# Designing a Nanobody Against a Bacterial Response Regulator

The target is a response regulator from Pseudomonadota. Its site consists of helical surfaces rich in alanine and other nonpolar residues, bordered by charged side chains and loops.

Target sequence: MALAHAIAEHLPYLRRYARAVCGTQASGDAYVRACLEAIVADSSVLPADLSPRVGLYRLFHAMWGATDIEQRPIGETSGETMVERRLEQLTPARRQALLLTAMEGFNVSETARILDVDESTVMTMVRQAVDEISQQPRTRVLIIEDEPIISLDLQSIVREMGHTVAAIATTRDEAVAAARRTEPGLVLADIKLADGSSGIDAVRQILSELDVPIIFVTAYPERLLTGERPEPTFLVTKPFAPETVRVAVSQALLFS

Starting nanobody: QVQLVESGGGSVQPGESLRLSCQASGRSVRFPSAAWYRQAPGKQRELVARIGIDGGITYGDSAWGRFTISRDNTRNTVYLQMTSLNVEDTAVYYCNGYFLNPRRGGRLVDYWGRGTQVTVSS

Folding the sequences together gives this model.
């Protein structure tokens, strides 16, 4: 009972993380479901010396790490083509470390326990992932945000990464018009807009005409994990650290 | 502790079909992921089909288009439906699955069945 309540508190954040790592909500939620079933079957799969949150993410990575085990040949080498197909769907370990630290807020020690590696390995992986972000191709970003201070924060972050701000929209109609005019490579969208319209509705219409990754910036990211279209590429929780936005932008462009 | 038991093997003629089953027993609640491998005499063990935790399916080159893997969580059973069999499909077919081991800090450990013989002869 007490463990179930502690786990339930962290599930929305784990689902957001799982979506980011697995590439789709359907895949991410399958791993989260597997974790819950394992805990119900035997709660000792969560180490007693870890907080419920750290233990839960560790179990997720144990389940997700099984994909690597499943792809490795037993004894002799299996077909390389199959391994290549599965790896194309996986987030590299260095990106996992960056997501855990920059997006999920785990420190190096916690991240090491989650990934089952030593702390120096975590630090190396994070450095490598940051270097990769600095080398990504630049794109044009549409920002859909009606709050001026948040809009300025997002613009600054995007520009510091080397991207350009294609347009700023505060309403659904402005967003759709700007997307048609600028054909952006990435959209950052709030779900609440000034005219009472929905950022989700704006994104839905944009995606009817453009194939572009979407990041929603919201106070309640779990409310967007419905499985219905449009499926966001990533979700960023308000309030946000600039590093969290940079990581989300970089990860969204990796999958696109 | 988990045990995997294959069944459904046997002798058939070319062009016929077989359905292999693999049932997990022990303290397992469900099949998190499973695979079928095969080994013909004098050859290396090769992947036939895999179904992952997220339901993703991967087929080995020799199985593409002819074999179908499926999972029944209510029976803790994984199936391999084989159609259009030919003599090159003659092999021992092995079930493989990954299950959590609480004694190993909750890590996944793979388990293997003893195999079931499939023989295709004209």
């Amino acid at each position: 009972m007490a463990l179930a309540h502690a786990i339930a508190e962290h599930l929305p954040y784990l689902r957001r993380y799982a979506r980011a790592v697995c590439g789709t909500q359907a895949s991410g939620d399958a791993y989260v479901r597997a974790c819950l079933e394992a805990i119900v079957a035997d709660s000792s799969v969560l180490p007693a010396d870890l907080s419920p949150r750290v233990g839960l993410y560790r179990l997720f990575h144990a389940m997700w790490g099984a994909t690597d085990i499943e792809q490795r040949p037993i004894g002799e080498t299996s077909g390389e083509t199959m391994v290549e197909r599965r790896l194309e769907q996986l987030t590299p370990a260095r990106r996992q470390a960056l997501l855990l630290t920059a997006m999920e807020g785990f420190n190096v020690s916690e991240t090491a326990r989650i990934l089952d590696v030593d702390e120096s390995t975590v630090m190396t992986m994070v450095r490598q992932a940051v270097d990769e972000i600095s080398q990504q191709p630049r794109t044009r970003v549409l920002i859909i945000e009606d709050e001026p201070i948040i809009s300025l924060d997002l613009q600054s972050i995007v520009r510091e990464m080397g991207h350009t701000v294609a347009a700023i929209a505060t309403t659904r109609d402005e967003a759709v018009a700007a997307a048609r005019r600028t054909e952006p490579g990435l959209v950052l969208a709030d779900i609440k807009l000034a005219d009472g319209s929905s950022g989700i509705d704006a994104v839905r219409q944009i995606l009817s005409e453009l194939d572009v990754p979407i990041i929603f910036v919201t106070a309640y990211p779990e409310r967007l994990l419905t499985g219905e279209r449009p499926e966001p590429t990533f979700l960023v929780t308000k309030p946000f650290a600039p590093e969290t936005v940079r990581v989300a932008v970089s990860q969204a462009l990796l999958f696109s | 502790q988990v045990q995997l038991v294959e069944s459904g093997g046997g002798s058939v003629q070319p062009g016929e079909s077989l359905r292999l089953s693999c049932q997990a027993s022990g303290r397992s609640v469900r099949f998190p992921s499973a695979a079928w491998y095969r080994q013909a005499p004098g050859k290396q063990r090769e992947l036939v089909a895999r179904i992952g935790i997220d339901g993703g399916i991967t087929y080995g080159d020799s199985a593409w288009g002819r074999f179908t893997i499926s999972r029944d969580n209510t029976r803790n059973t994984v199936y391999l439906q084989m159609t259009s069999l030919n003599v090159e499909d003659t092999a021992v077919y092995y079930c493989n699955g990954y299950f959590l081991n609480p004694r190993r800090g909750g890590r996944l450990v793979d388990y293997w069945g003893r195999g079931t013989q499939v023989t295709v002869s004209s």

All structures and binding effects here are computed; none is measured. Numbering runs sequentially along each chain, without antibody conventions. Every mutation is in the binder, and each round is compared with the template, the best design so far.

## CDR3 and CDR2 against the helices

Round 1. Should the binder carry Leu100 to Glu, Arg107 to Tyr and Leu108 to Glu, all in CDR3, its predicted affinity will fall. In the template, Leu100 rests on target Ala38, Leu59 and Met63, and Leu108 on Met63 and Ala66. Arg107 lies near target Arg58 and pairs with Asp116. The variant cannot be placed reliably, plausibly because carboxylates are costly to bury against nonpolar surface.

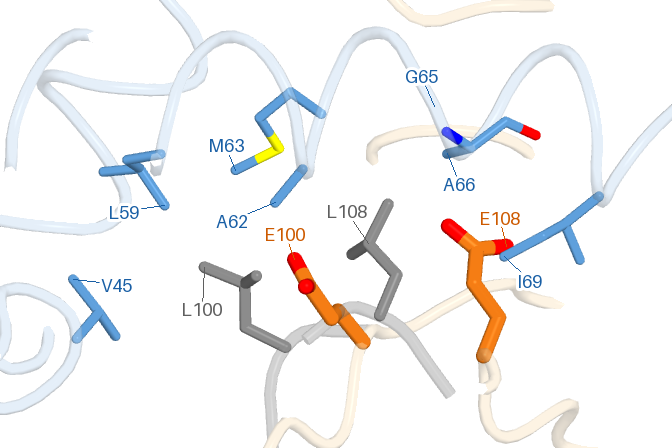
Leu100 to Glu and Leu108 to Glu, overlaid on the earlier pose near target Leu59, Met63 and Ala66, with old side chains gray, new ones orange and target residues blue. Here and below, any dashes link polar atoms that lie close in one sampled model; the text follows the consensus of the predictions, so the two can differ.

Round 2. What happens to predicted binding with Arg50 to Tyr, in CDR2, is that it goes down. Arg50 lies against target Glu70, where a positive charge probably fits better than a neutral ring. The variant's position is uncertain.

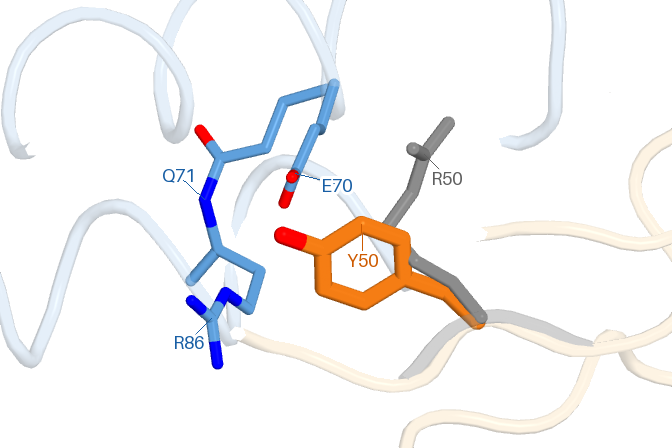
Arg50 to Tyr, overlaid on the earlier pose near target Glu70 and Gln71.

Round 3. Next comes the variant with Ile53 to Val, Leu100 to Phe and Gly106 to Ala. The computed verdict is an impaired binder. Ile53, in CDR2, sits on target Tyr31 and Met63, while Gly106, in CDR3, only grazes Val45, Leu59 and Ala62. All the replacements are nonpolar, so shape may be the problem, but no dependable pose shows which is responsible.

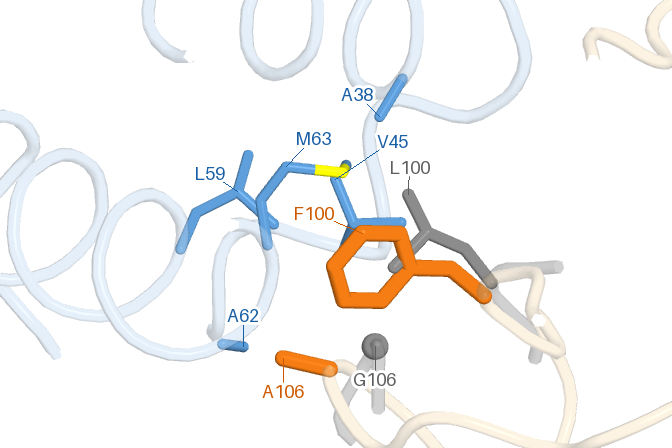
Leu100 to Phe and Gly106 to Ala beside target Ala38, Val45, Leu59 and Met63.

Round 4. The Ile53 to Tyr variant, compared with the template, is predicted to bind worse. Its placement is unresolved, but a large ring may not fit where isoleucine meets target Tyr31 and Met63. The starting design remains the template.

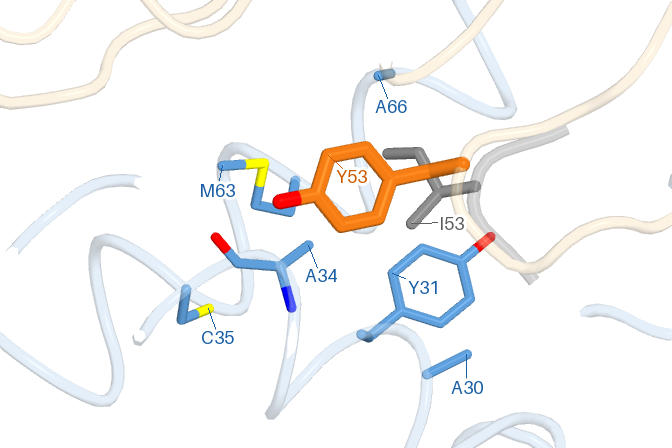
Ile53 to Tyr, overlaid on the earlier pose near target Tyr31, Ala34 and Met63.

## CDR1 and the margins of the site

Round 5. The variant with Pro32 to Val, Gly56 to Arg and Arg104 to Pro is a stronger predicted binder than the template. In CDR1, Val32 reaches target Met63, where proline made no lasting contact. In CDR2, Arg56 lies against target Arg86 despite their like charges, while position 104 stays out of contact. The binder shifts: Ile53 gains target Ala34, the Gly105 backbone hydrogen-bonds to target Arg58, and Arg30 loses its packing against target Glu37. Credit cannot be divided, and all three mutations enter the template.

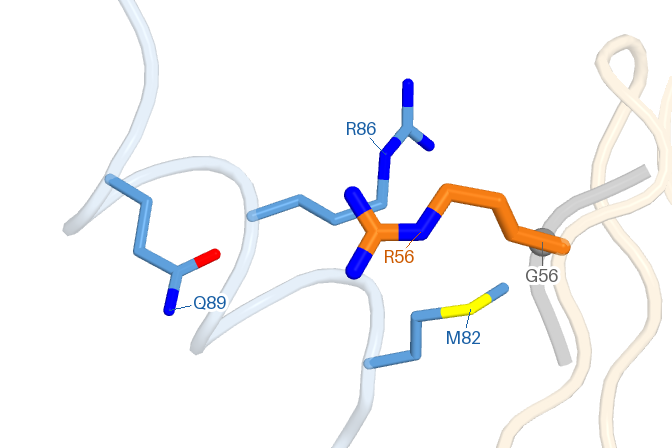
Gly56 to Arg beside target Met82, Arg86 and Gln89.

Round 6. Provided Ser33 to Arg is present in CDR1, the binder's modelled hold will loosen. Serine only brushes target Ala66, and the variant has no trustworthy pose, so contacts leave this loss unexplained. The template stays.

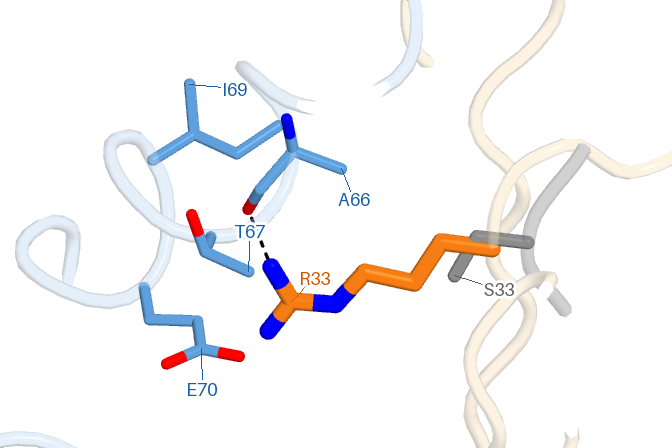
Ser33 to Arg beside target Ala66, Thr67, Ile69 and Glu70.

Round 7. Should the binder carry Arg56 to Gly, Arg107 to Glu and Leu108 to Phe, its predicted affinity will fall sharply. The template has Arg56 on target Arg86 and Leu108 on target Ala62 and Ala66; the variant cannot be positioned with confidence. Glu107 might suit target Arg58, but it turns the salt bridge with target Asp116 into a possible repulsion. That is one candidate cause among three mutations, and none is kept.

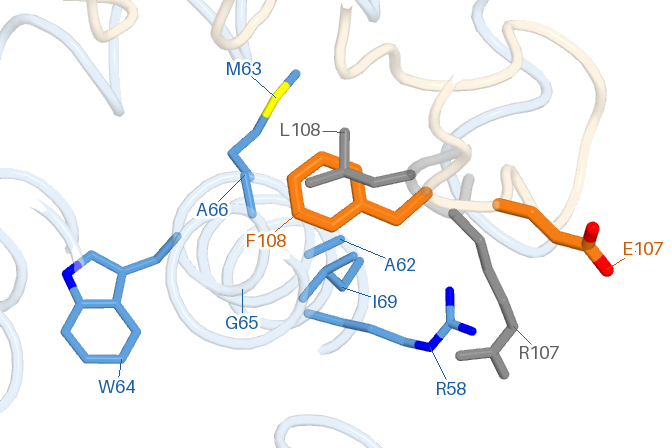
Arg107 to Glu and Leu108 to Phe, overlaid on the earlier pose near target Arg58, Ala62 and Ala66.

Round 8. With Tyr98 to Phe and Gly106 to Ala, both in CDR3, predicted binding stays about level. The ring at 98 moves from target Ile69 to Ala66, and Ala106 settles against target Val45. As the binder shifts, it loses Arg56's packing and Gly105's hydrogen bond, perhaps cancelling any gain. The template is unchanged.

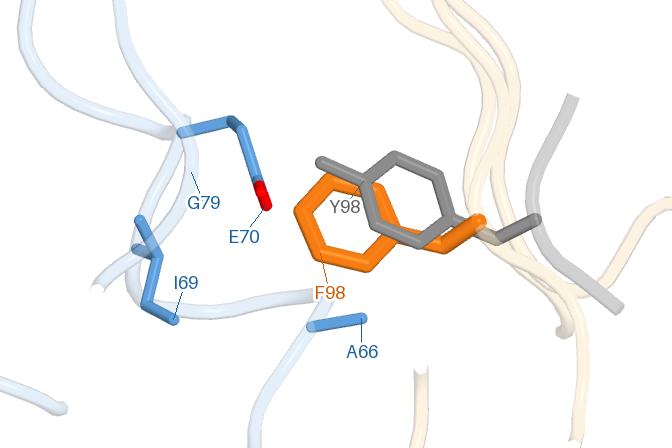
Tyr98 to Phe beside target Ala66, Ile69 and Glu70.

Round 9. For Arg30 to Ile, Ile53 to Val and Ile57 to Val, the computed verdict is a roughly equivalent binder. Ile30 trades a salt bridge with target Glu37 for packing, Val53 keeps target Tyr31 and Ala34, and position 57 stays peripheral. Arg56 gains a hydrogen bond to the target's Cys22 backbone, while Tyr98, Leu100 and Gly105 lose contacts. These exchanges seem to balance, and the template stays.

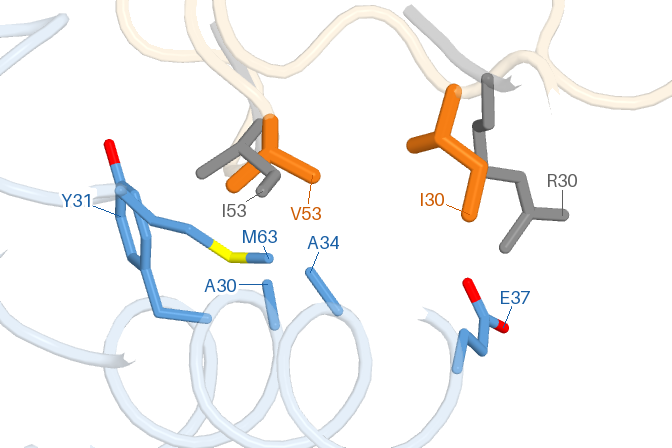
Arg30 to Ile and Ile53 to Val beside target Tyr31, Ala34 and Glu37.

Round 10. The Ile57 to Thr variant is predicted to bind about as well as the template. This CDR2 isoleucine only skims target Met82, and threonine makes no lasting contact in the shifted pose. The position appears to contribute little, and Ile57 is retained.

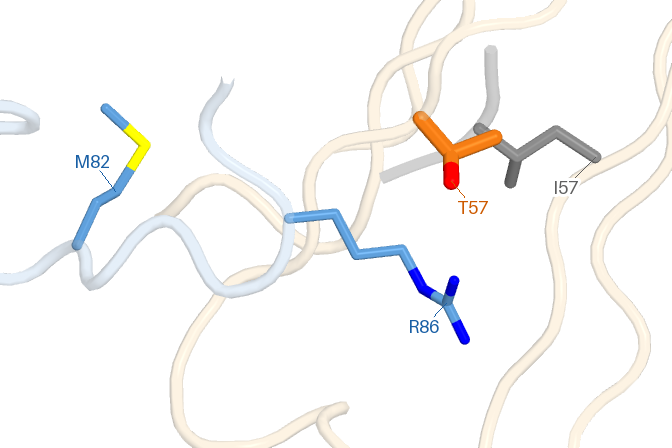
Ile57 to Thr near target Met82 and Arg86.

## CDR3 and the surface from target Asp42 to Ala66

Round 11. The variant with Ser33 to Arg, Gly106 to Leu and Leu108 to Phe is a stronger predicted binder than the template. Leu106 covers target Val45, Arg58, Leu59 and Ala62, a surface glycine hardly reached. Phe108 adds target Met63 to Ala62 and Ala66, while Arg33 makes only glancing contacts. In the shifted pose, Arg30 again lies against target Glu37, and Arg56 leaves the repulsion of target Arg86. Val32 loses target Met63, and Arg50 loses a salt bridge with target Glu70.

Since Arg33 alone was unfavorable on this same template, the gain seems to require one or both CDR3 mutations, probably through greater nonpolar burial. All three are carried forward.

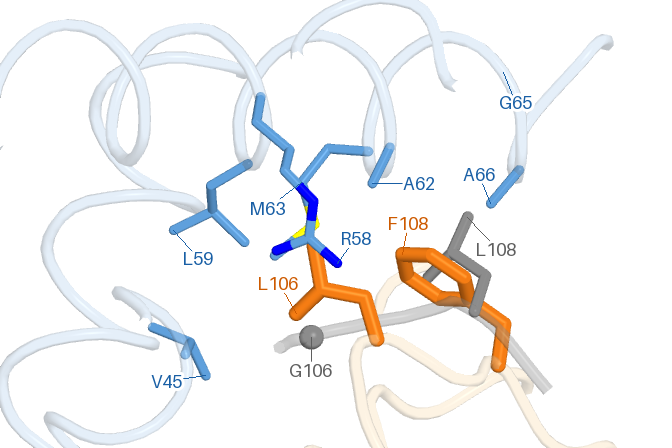
Gly106 to Leu and Leu108 to Phe beside target Val45, Leu59, Ala62, Met63 and Ala66.

Round 12. Provided Arg103 to Gly is present, the binder's modelled hold will tighten. The arginine has no steady partner, whereas the glycine backbone hydrogen-bonds to target Asp42. Glycine's flexibility may let CDR3 approach this target loop. The pose shifts, Arg30 gains target Ala34, and Gly103 joins the template.

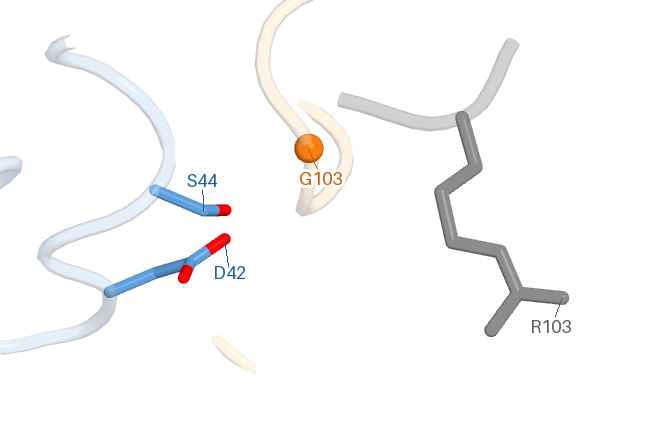
Arg103 to Gly near target Asp42 and Ser44, with the old binder overlaid on the new pose.

Round 13. Should the binder carry Arg33 to Tyr, Gly103 to Phe and Leu106 to Phe, its predicted affinity will drop steeply. In the template, Arg33 hydrogen-bonds to the target's Ile69 backbone, Gly103 bonds to target Asp42, and Leu106 fits around target Leu59. The rings may crowd these places, though no reliable pose confirms it. None is kept.

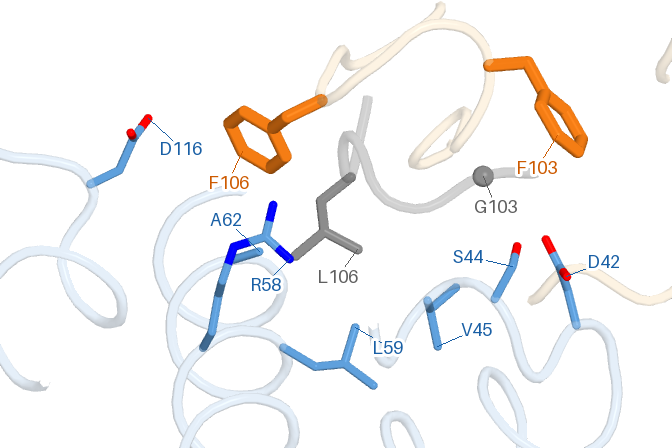
Gly103 to Phe and Leu106 to Phe, overlaid on the earlier pose near target Asp42, Val45 and Leu59.

Round 14. With Tyr98 to Arg and Asn101 to Leu, predicted binding goes up. Arg98 keeps tyrosine's contact with target Ala66 and adds a hydrogen bond to its backbone, and Val32 now rests on that alanine too. Position 101, in CDR3, has no steady contact before or after. Arg98 is the likelier contributor, though it is not tested alone. Both enter the template.

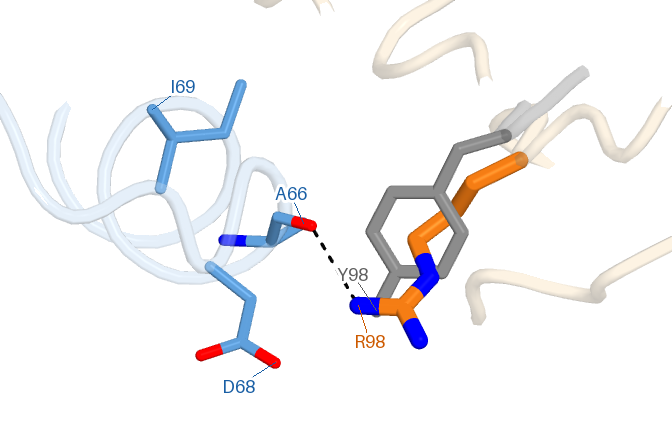
Tyr98 to Arg beside target Ala66, Asp68 and Ile69.

Round 15. For Arg56 to Gly, Leu106 to Gly and Phe108 to Leu, the computed verdict is a greatly impaired binder. Gly56 gives up light contacts with target Cys22 and Ser27, Gly106 merely grazes target Val45, and Leu108 loses target Met63. The binder shifts, Val32 leaves target Ala66 to join Leu100 on Met63, and Gly105 bonds to the target's Ser44 backbone. These gains apparently cannot replace the lost packing, although Gly56 may share the blame. The template stays.

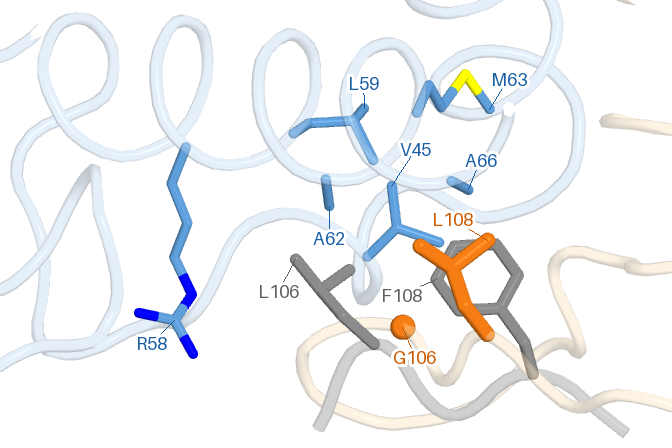
Leu106 to Gly and Phe108 to Leu beside target Val45, Leu59, Ala62 and Met63.

## The interface as a whole

The best design combines the mutations of rounds 5, 11, 12 and 14. It is predicted to bind far better than the start, with moderate confidence in its interface.

Final nanobody: QVQLVESGGGSVQPGESLRLSCQASGRSVRFVRAAWYRQAPGKQRELVARIGIDGRITYGDSAWGRFTISRDNTRNTVYLQMTSLNVEDTAVYYCNGRFLLPGPGLRFVDYWGRGTQVTVSS

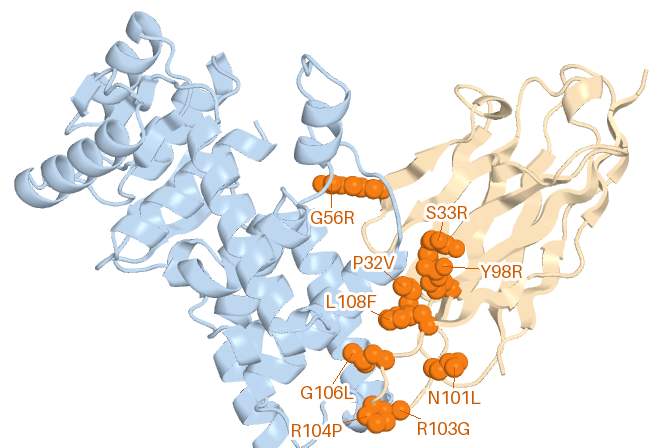
The final complex, with the target pale blue, the binder pale orange and side chains that differ from the start as orange spheres.

The predictions favor a nonpolar core: binder Leu106 and Phe108 over target Val45, Leu59, Ala62, Met63 and Ala66, with a branched aliphatic residue at 53 against target Tyr31 and Ala34.

Around it, they favor glycine at 103 for a backbone bond to target Asp42, arginine at 50 and probably arginine at 98 to reach the Ala66 backbone. Binder Asp54 hydrogen-bonds to target Ser27 but is never varied. Binder Arg30 pairs with target Glu37, though it appears replaceable, as does Ile57.

They disfavor tyrosine at 50 or 53. On evidence from combined mutations only, they also argue against acidic residues at 100, 107 and 108, phenylalanine at 100, 103 and 106, and a return to the starting residues at 56, 106 and 108.